User: The target is the Transposase IS30-like HTH domain-containing protein from Bacillota.

Target sequence: MRLTGKYRYLTFEDRKKIEAWHLLGDRPVDIAARLSVHHTTIYKELQRGATGALDANQREGYSAELAERRLRESFKRRGKRAPAAQ

Starting antibody Fv, numbered sequentially along each chain: VH: QVQLVESGGGVVRPGRSLRLSCAASGFTFSDYDMNWVRQAPGKGLEWVAYIDDEVLLIYYRDSVKGRFTISRDDSKNTLYLQMNSLRTEDTAVYYCARVDLLRTPSGFIQPVPLVWGLGTTVTVSS VL: DIVMTQSPLSLSVTPGEPASISCRSSQSLHFFFGNNLLDWYLQKPGHSPQLLIYLASNRASGVPDRFSGSGSGTEYTLKISRVEAEDVGVYYCMQDYSIRLTFGQGTKLEIK

Predicted starting complex, target first:
């Protein structure tokens, strides 16, 4: 099944990879390429999991666990089911 | 029948405010990122603002930042543009545009503004 | 922001003849896997814009095969193999490499 208006959905495993690569200082466009997603997907994800504190690279930190929790909370608040993997 | 209909345009003096609405029908509005794009009389297209489906990302062109506010109300299937401190250079037809995901033969997926409204005219003059 | 420069800005074509429109970006629009994040729109007189070409070379649904797009990096071309009366309007290239979308100035196509 393919959802109109959505990209490939990120899994929690994808989020853990993003977390690791982001901590290494990698750019969002390079993370997107490795996951075969459009780089806007990564910009949205980095915002979803933003920790509110600087990491060791002096950038806004990202947490895969926080992103996953916020995604679930967002679906509940909006009355939507979590997207299915494609 | 997917449809976007803008409203709220009008003639106002500089410094005043207007709120534009974009009413969506025929699709699940909450699934889509949205843009406002404007076109001054006799001129080309100019992007104004972007909002994603989750309201995680909001972006403005520099010339409207601090004066315009893009927002959405998914319960009403409506996109908004609040325009404060209007200037003569804001005179334009304003379009809302739905971002669709288009697939290439190789399987790459591209978000692109595909569905456009009819536009609403804003005129700012002394 | 990424500046998009179109040429020519105006084009007058005899029906049945080809037309070619160029677009240049101030930076590369190349994304991984050979994808170039450049789209072409047509705005017919009195109408809102309609998508013609996405990712430099892919025709949108319902677009006749006389329209084709090519190019990569910073230089792109839209070609119409045989111009018809219904092709009149203003053509825009647009980059969506950035969320901050930017358009070329537009190319007005008229029939002679």
């Amino acid at each position: 099944m393919r959802l109109t208006g959505k990209y490939r959905y990120l899994t929690f495993e994808d989020r853990k990879k993003i977390e690791a690569w982001h901590l290494l200082g990698d750019r969002p466009v390079d993370i997107a390429a490795r996951l075969s997603v459009h780089h806007t997907t990564i910009y949205k994800e980095l915002q979803r999991g933003a920790t509110g504190a600087l990491d060791a690279n002096q950038r806004e930190g990202y947490s895969a666990e926080l992103a996953e929790r916020r995604l679930r909370e967002s679906f509940k608040r909006r009355g939507k089911r979590a997207p299915a993997a494609q | 029948q997917v449809q976007l209909v803008e409203s709220g345009g009008g003639v106002v003096r500089p410094g005043r405010s207007l709120r534009l609405s974009c009413a969506a029908s025929g699709f699940t509005f909450s699934d889509y990122d949205m843009n406002w794009v404007r076109q001054a009389p006799g001129k080309g297209l100019e992007w104004v603002a972007y909002i994603d489906d989750e309201v995680l990302l909001i972006y403005y062109r520099d010339s409207v930042k601090g004066r315009f506010t893009i927002s959405r109300d998914d319960s009403k299937n409506t996109l908004y543009l609040q325009m404060n401190s209007l200037r003569t250079e804001d005179t334009a037809v304003y379009y809302c545009a739905r971002v669709d995901l288009l697939r290439t033969p190789s399987g790459f997926i591209q978000p692109v503004p595909l569905v456009w409204g009819l536009g609403t005219t804003v005129t700012v003059s002394s | 922001d990424i500046v998009m420069t179109q040429s020519p800005l105006s084009l007058s074509v005899t029906p049945g003849e080809p037309a070619s429109i160029s677009c240049r970006s101030s930076q590369s629009l190349h994304f991984f896997f050979g994808n170039n994040l450049l789209d072409w729109y047509l705005q017919k007189p009195g109408h809102s814009p309609q998508l013609l070409i996405y990712l430099a070379s892919n025709r949108a649904s319902g677009v006749p095969d006389r329209f084709s797009g090519s190019g990569s990096g910073t230089e792109y071309t839209l070609k119409i193999s045989r111009v018809e009366a219904e092709d009149v309007g203003v053509y825009y290239c647009m980059q969506d490499y950035s969320i901050r979308l930017t358009f070329g100035q537009g190319t007005k196509l008229e029939i002679k």

Reply: All structures and outcomes here come from computed predictions of the interface, not from measurements.

User: What does VL F32->D + VL D96->N + VL Y97->S do?

Reply: Predicted binding is reduced. Beforehand, VL F32 in CDR-L1 rests on target A33, while in CDR-L3, D96 grazes target H38 and Y97 makes a backbone hydrogen bond with target H39. The mutant has no reliable pose, so the loss of aromatic surface is only a possible cause. The start remains the running best.

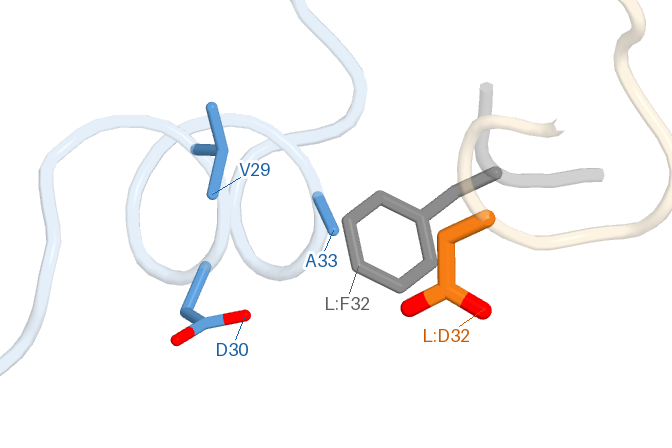
VL F32->D near target V29, D30 and A33, with the old side chain gray, the new one orange and target residues blue. Throughout, dashed lines are the polar contacts of just the one model drawn; a bond that most other predictions lack is treated as absent in the text.

User: What about VH L101->Y?

Reply: Predicted binding is essentially unchanged, so leucine stays. This CDR-H3 leucine lies against target Y7, and tyrosine also reaches G5 and K6. VH F108 gains contact with target S36 and V37, and VL D96 a backbone hydrogen bond with target H38, but these additions bring no clear benefit.

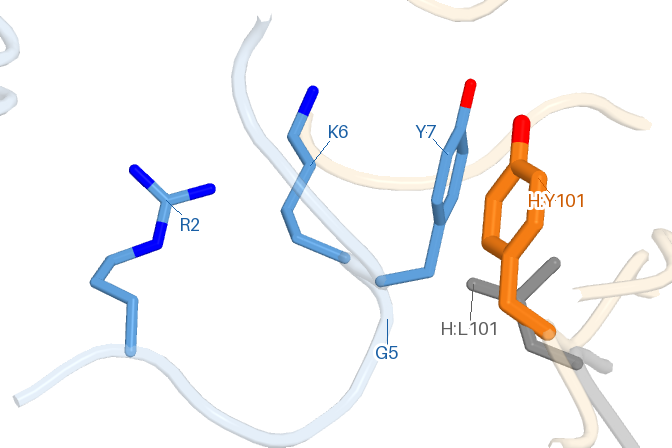
VH L101->Y beside target R2, G5, K6 and Y7.

User: And VH R103->L + VH P111->F + VL Y97->H?

Reply: Computed binding goes down. Originally, VH R103 has no stable partner, VH P111 sits against target H38, and VL Y97 bonds with target H39. Replacing proline with a bulky ring might distort CDR-H3, but the mutant cannot be placed with confidence.

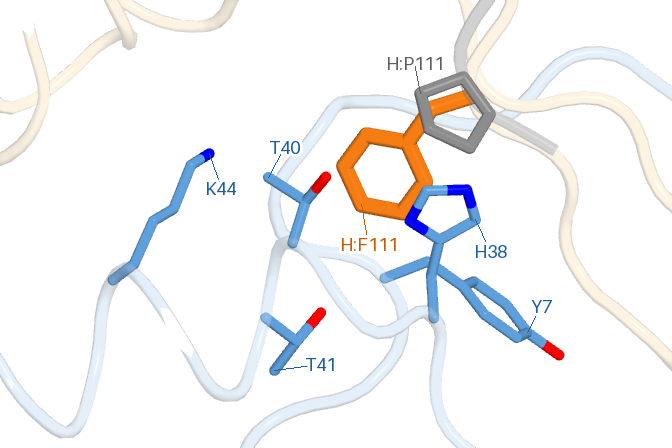
VH P111->F near target Y7, H38, T40, T41 and K44.

User: How does VH L101->G + VH R103->I fare?

Reply: It gives a predicted gain and becomes the running best. Glycine trades leucine's contact with target Y7 for light touches on R2, L3, G5 and K6. Isoleucine meets target M1, where arginine had no lasting contact. A smaller, less positive CDR-H3 may fit the basic N-terminal segment better, though neither substitution is tested alone.

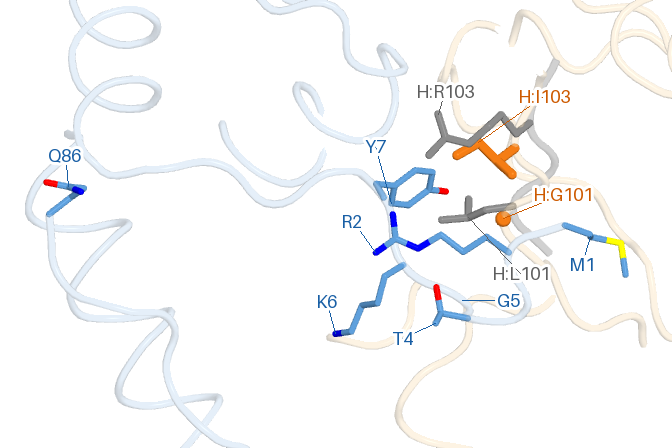
VH L101->G + VH R103->I with target residues including M1, R2, G5, K6 and Y7.

User: What happens with VL F32->I?

Reply: Computed binding goes up, and the substitution is carried forward. Isoleucine keeps the contact with target A33 and adds S36, suggesting that a compact, branched side chain suits this helix end. VL F33 also settles against target S36 and VH S30 gains a hydrogen bond to target K80, although VH I103 loses target M1.

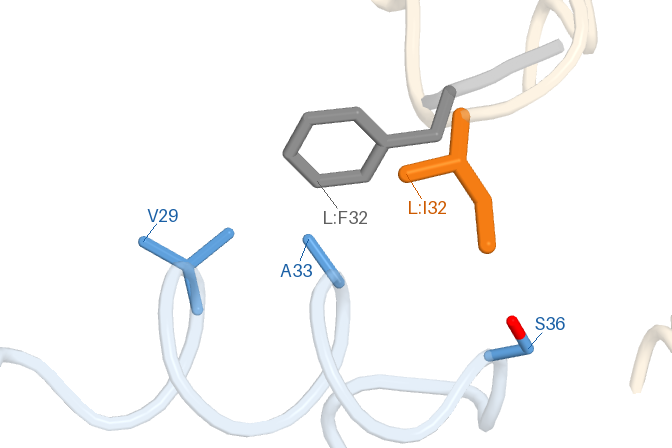
VL F32->I beside target V29, A33 and S36.

User: What about VH I109->P + VL F31->Y?

Reply: This pair is predicted to diminish binding. VH I109 only brushes target K6, R8 and H38, whereas proline lies against Y7. VL F31 covers target A32 and A33, whereas tyrosine hydrogen-bonds to the backbone of V37. That bond may not repay the lost nonpolar contact, or proline may strain CDR-H3.

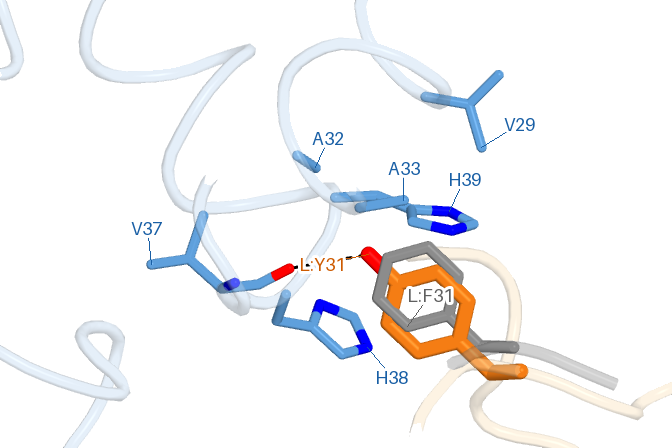
VL F31->Y near target A32, A33, V37 and their neighbors.

User: And VH F108->T + VL A60->M?

Reply: The result is a predicted loss. The VH F108 ring lies across target V37 and H38, while the smaller threonine just grazes S36. VL position 60, in CDR-L2, has no stable target contact either way, making the missing ring the likelier cause.

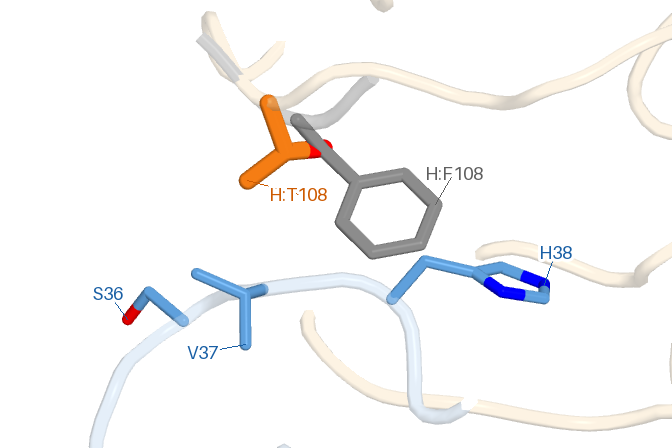
VH F108->T beside target S36, V37 and H38.

User: What comes of VH D33->E + VH L57->H + VH P111->N?

Reply: Computed binding goes down sharply. In the running best, VH D33 in CDR-H1 forms a salt bridge with target K44, VH L57 in CDR-H2 leans on target Y43 and K44, and VH P111 meets target H38. A longer acid and more polar side chains could disturb these fits, but no dependable pose shows how.

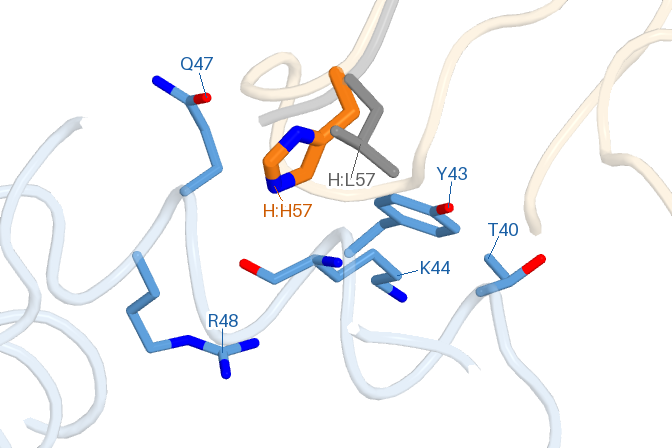
VH L57->H, overlaid on the earlier design's pose, near target T40, Y43, K44, Q47 and R48.

User: How about VH T104->S + VL F33->K + VL A60->P?

Reply: This mutant is predicted to boost binding, and all three substitutions enter the running best. VL K33 hydrogen-bonds to target S36, where phenylalanine simply rested against it. A polar partner plausibly suits that serine. The other two positions have no steady contact before or after, but could affect loop shape, so the credit cannot be assigned.

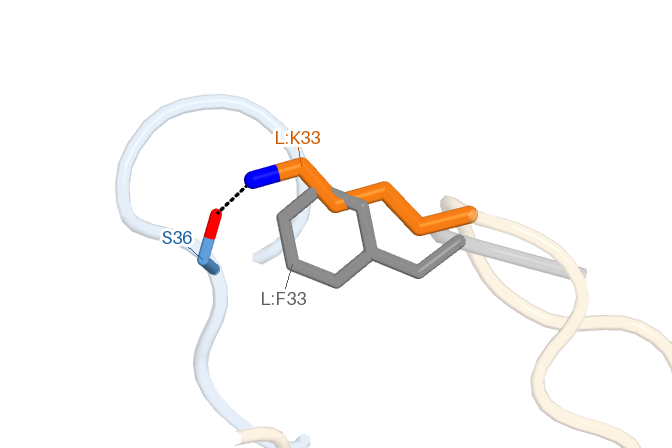
VL F33->K beside target S36.

User: What does VH F108->N do?

Reply: It brings a large predicted loss. Phenylalanine spans target S36, V37 and H38, and asparagine holds none of them. VH I109 also loses its contact with target L3. This single substitution suggests that the ring both covers the target loop and supports the neighboring part of CDR-H3, consistent with the threonine mutant.

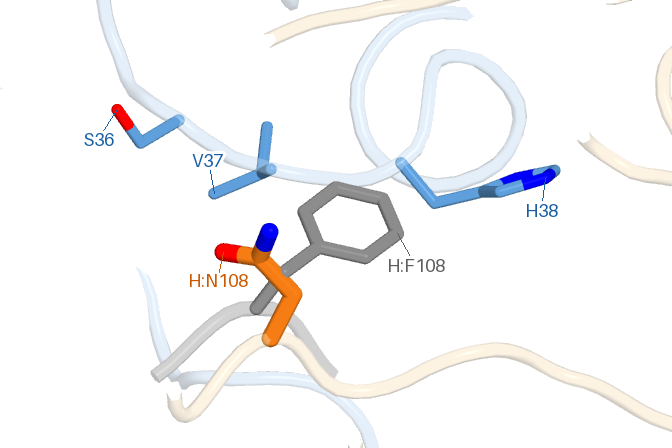
VH F108->N near target S36, V37 and H38.

User: And VH Y32->H + VH D53->G + VH L102->F?

Reply: Predicted binding is reduced. Histidine gives up tyrosine's contact with target T4 and G5. Glycine loses the salt bridges to target K44 and R78 and a backbone hydrogen bond with R78, and VH D52 loses its bridge to K44 too. Phenylalanine retains leucine's contact with target R2. The losses apparently outweigh a new hydrogen bond from VL Y54 to the target M1 backbone.

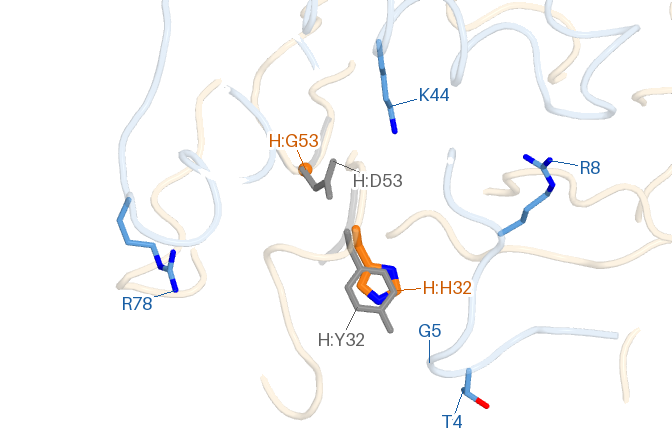
VH D53->G + VH Y32->H with target T4, G5, R8, K44 and R78.

User: What about VH Q110->I?

Reply: Computed binding holds about level, and glutamine stays. Either residue only skims target H38, which may explain why polarity matters little at this CDR-H3 position. A new hydrogen bond between VH D33 and target Y7 makes no evident difference.

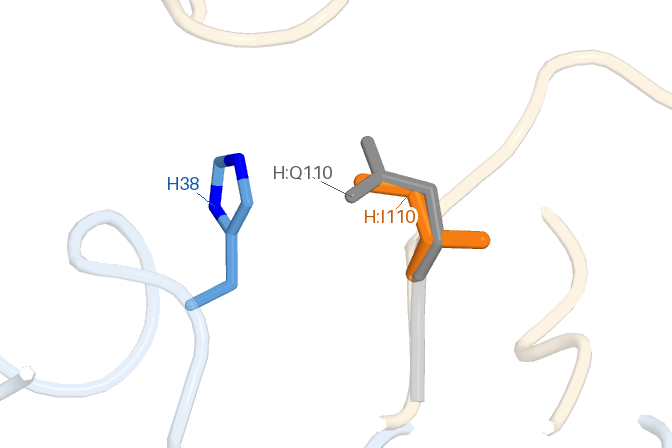
VH Q110->I beside target H38.

User: How does VH D33->R + VL F31->L fare?

Reply: Predicted binding is greatly reduced. Arginine puts a positive charge where aspartate paired with target K44, and leucine removes the ring covering target A32 and A33. Charge repulsion is plausible, but the mutant has no trustworthy pose and the two effects cannot be separated.

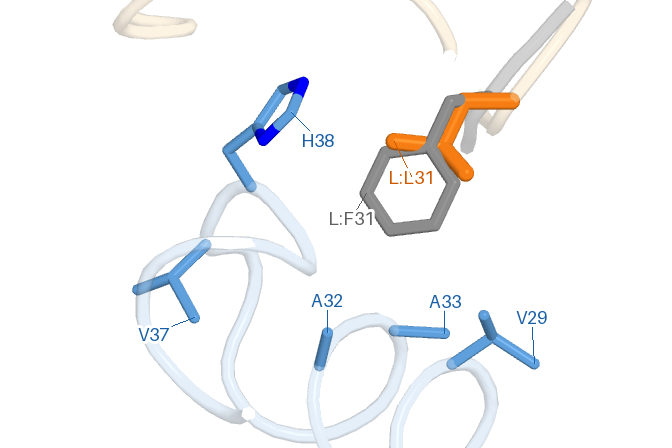
VL F31->L, overlaid on the earlier design's pose, near target V29, A32, A33, V37 and H38.

User: What happens with VH E54->D + VH L102->E?

Reply: Computed binding drops steeply. The shorter CDR-H2 acid keeps the salt bridge to target R48, adding another to R77 and a hydrogen bond to S74. However, VH E102 loses leucine's contact with target R2, VH S30 loses a hydrogen bond to target K80, and VH I109 leaves target L3. Nonpolar contact with R2 may matter more than an opposite charge, though neither substitution is isolated.

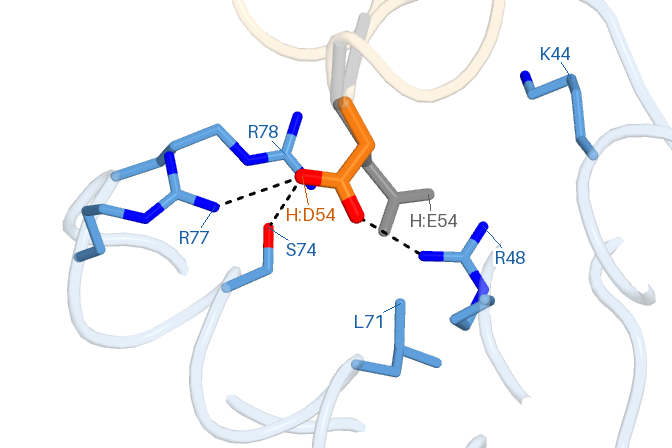
VH E54->D near target R48, S74, R77 and their neighbors.

User: And VH Y32->Q + VH I103->S + VL F31->M?

Reply: These are predicted to diminish binding severely. VH Y32 lies on target T4 and G5, and VH I103 again meets target M1 in the running best; their replacements hold neither site. VL position 31 shifts from target A32 and A33 to H38, and VL I32 loses target S36. The cost may be spread across these patches.

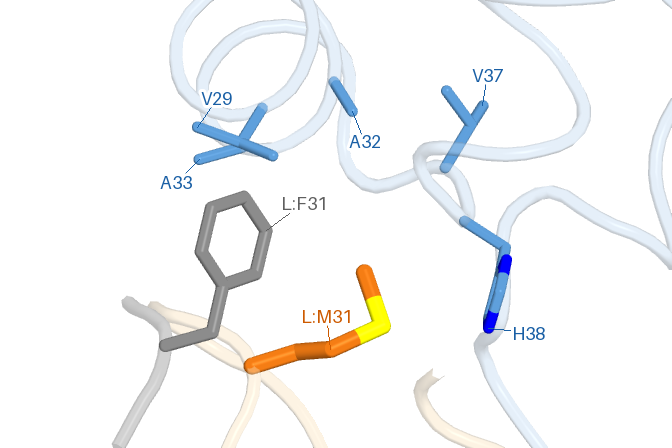
VL F31->M beside target V29, A32, A33, V37 and H38.

User: What does VH D53->W + VH L56->Q do?

Reply: The predicted loss is large. VH D53 pairs with target K44 and R78, and VH L56 lies along target K44, Q47 and R48. Tryptophan swaps charge for bulk, while glutamine makes a nonpolar contact polar. Either could hurt, but the mutant's placement is too uncertain to tell.

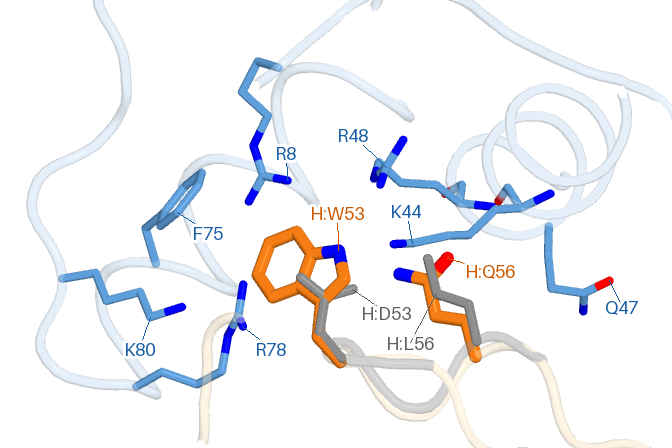
VH D53->W + VH L56->Q, overlaid on the earlier design's pose, with target residues including K44, Q47, R48 and R78.

User: Which design is best overall?

Reply: It carries VH L101->G + VH R103->I + VH T104->S + VL F32->I + VL F33->K + VL A60->P. Predicted binding is greatly improved over the start, with moderate confidence in the modelled interface.

Its sequence: VH: QVQLVESGGGVVRPGRSLRLSCAASGFTFSDYDMNWVRQAPGKGLEWVAYIDDEVLLIYYRDSVKGRFTISRDDSKNTLYLQMNSLRTEDTAVYYCARVDGLISPSGFIQPVPLVWGLGTTVTVSS VL: DIVMTQSPLSLSVTPGEPASISCRSSQSLHFIKGNNLLDWYLQKPGHSPQLLIYLASNRPSGVPDRFSGSGSGTEYTLKISRVEAEDVGVYYCMQDYSIRLTFGQGTKLEIK

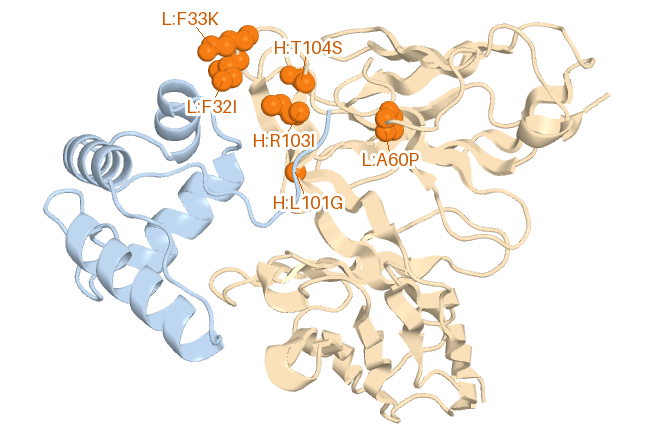
The whole final complex, with the target pale blue, the binder pale orange and side chains that differ from the start as orange spheres.

User: What does this target want from a binder?

Reply: The predictions favor acids facing its basic residues: VH D33, D52 and D53 at target K44, VH D53 also at R78, VH E54 at R48 and VH D31 at K80. Beside them, VH L56 and L57 supply nonpolar contact along the helix bearing K44.

At the target's N-terminus, they favor uncharged residues. VH G101 makes a backbone-to-backbone hydrogen bond with target L3, while VH L102, I103 and I109 cover target R2, M1 and L3, and aromatic VH Y32 covers T4 and G5.

Around target A32 to H38, they favor phenylalanine at VH 108 and VL 31, proline at VH 111, isoleucine at VL 32 and possibly a hydrogen-bond donor at VL 33. The evidence is cleanest for VH F108 and VL I32, since the other preferences rest on combined substitutions or modelled contacts.

The predictions argue against removing or reversing the acidic charges, putting polar residues at the nonpolar anchors, and assuming that extra contacts alone make a better design.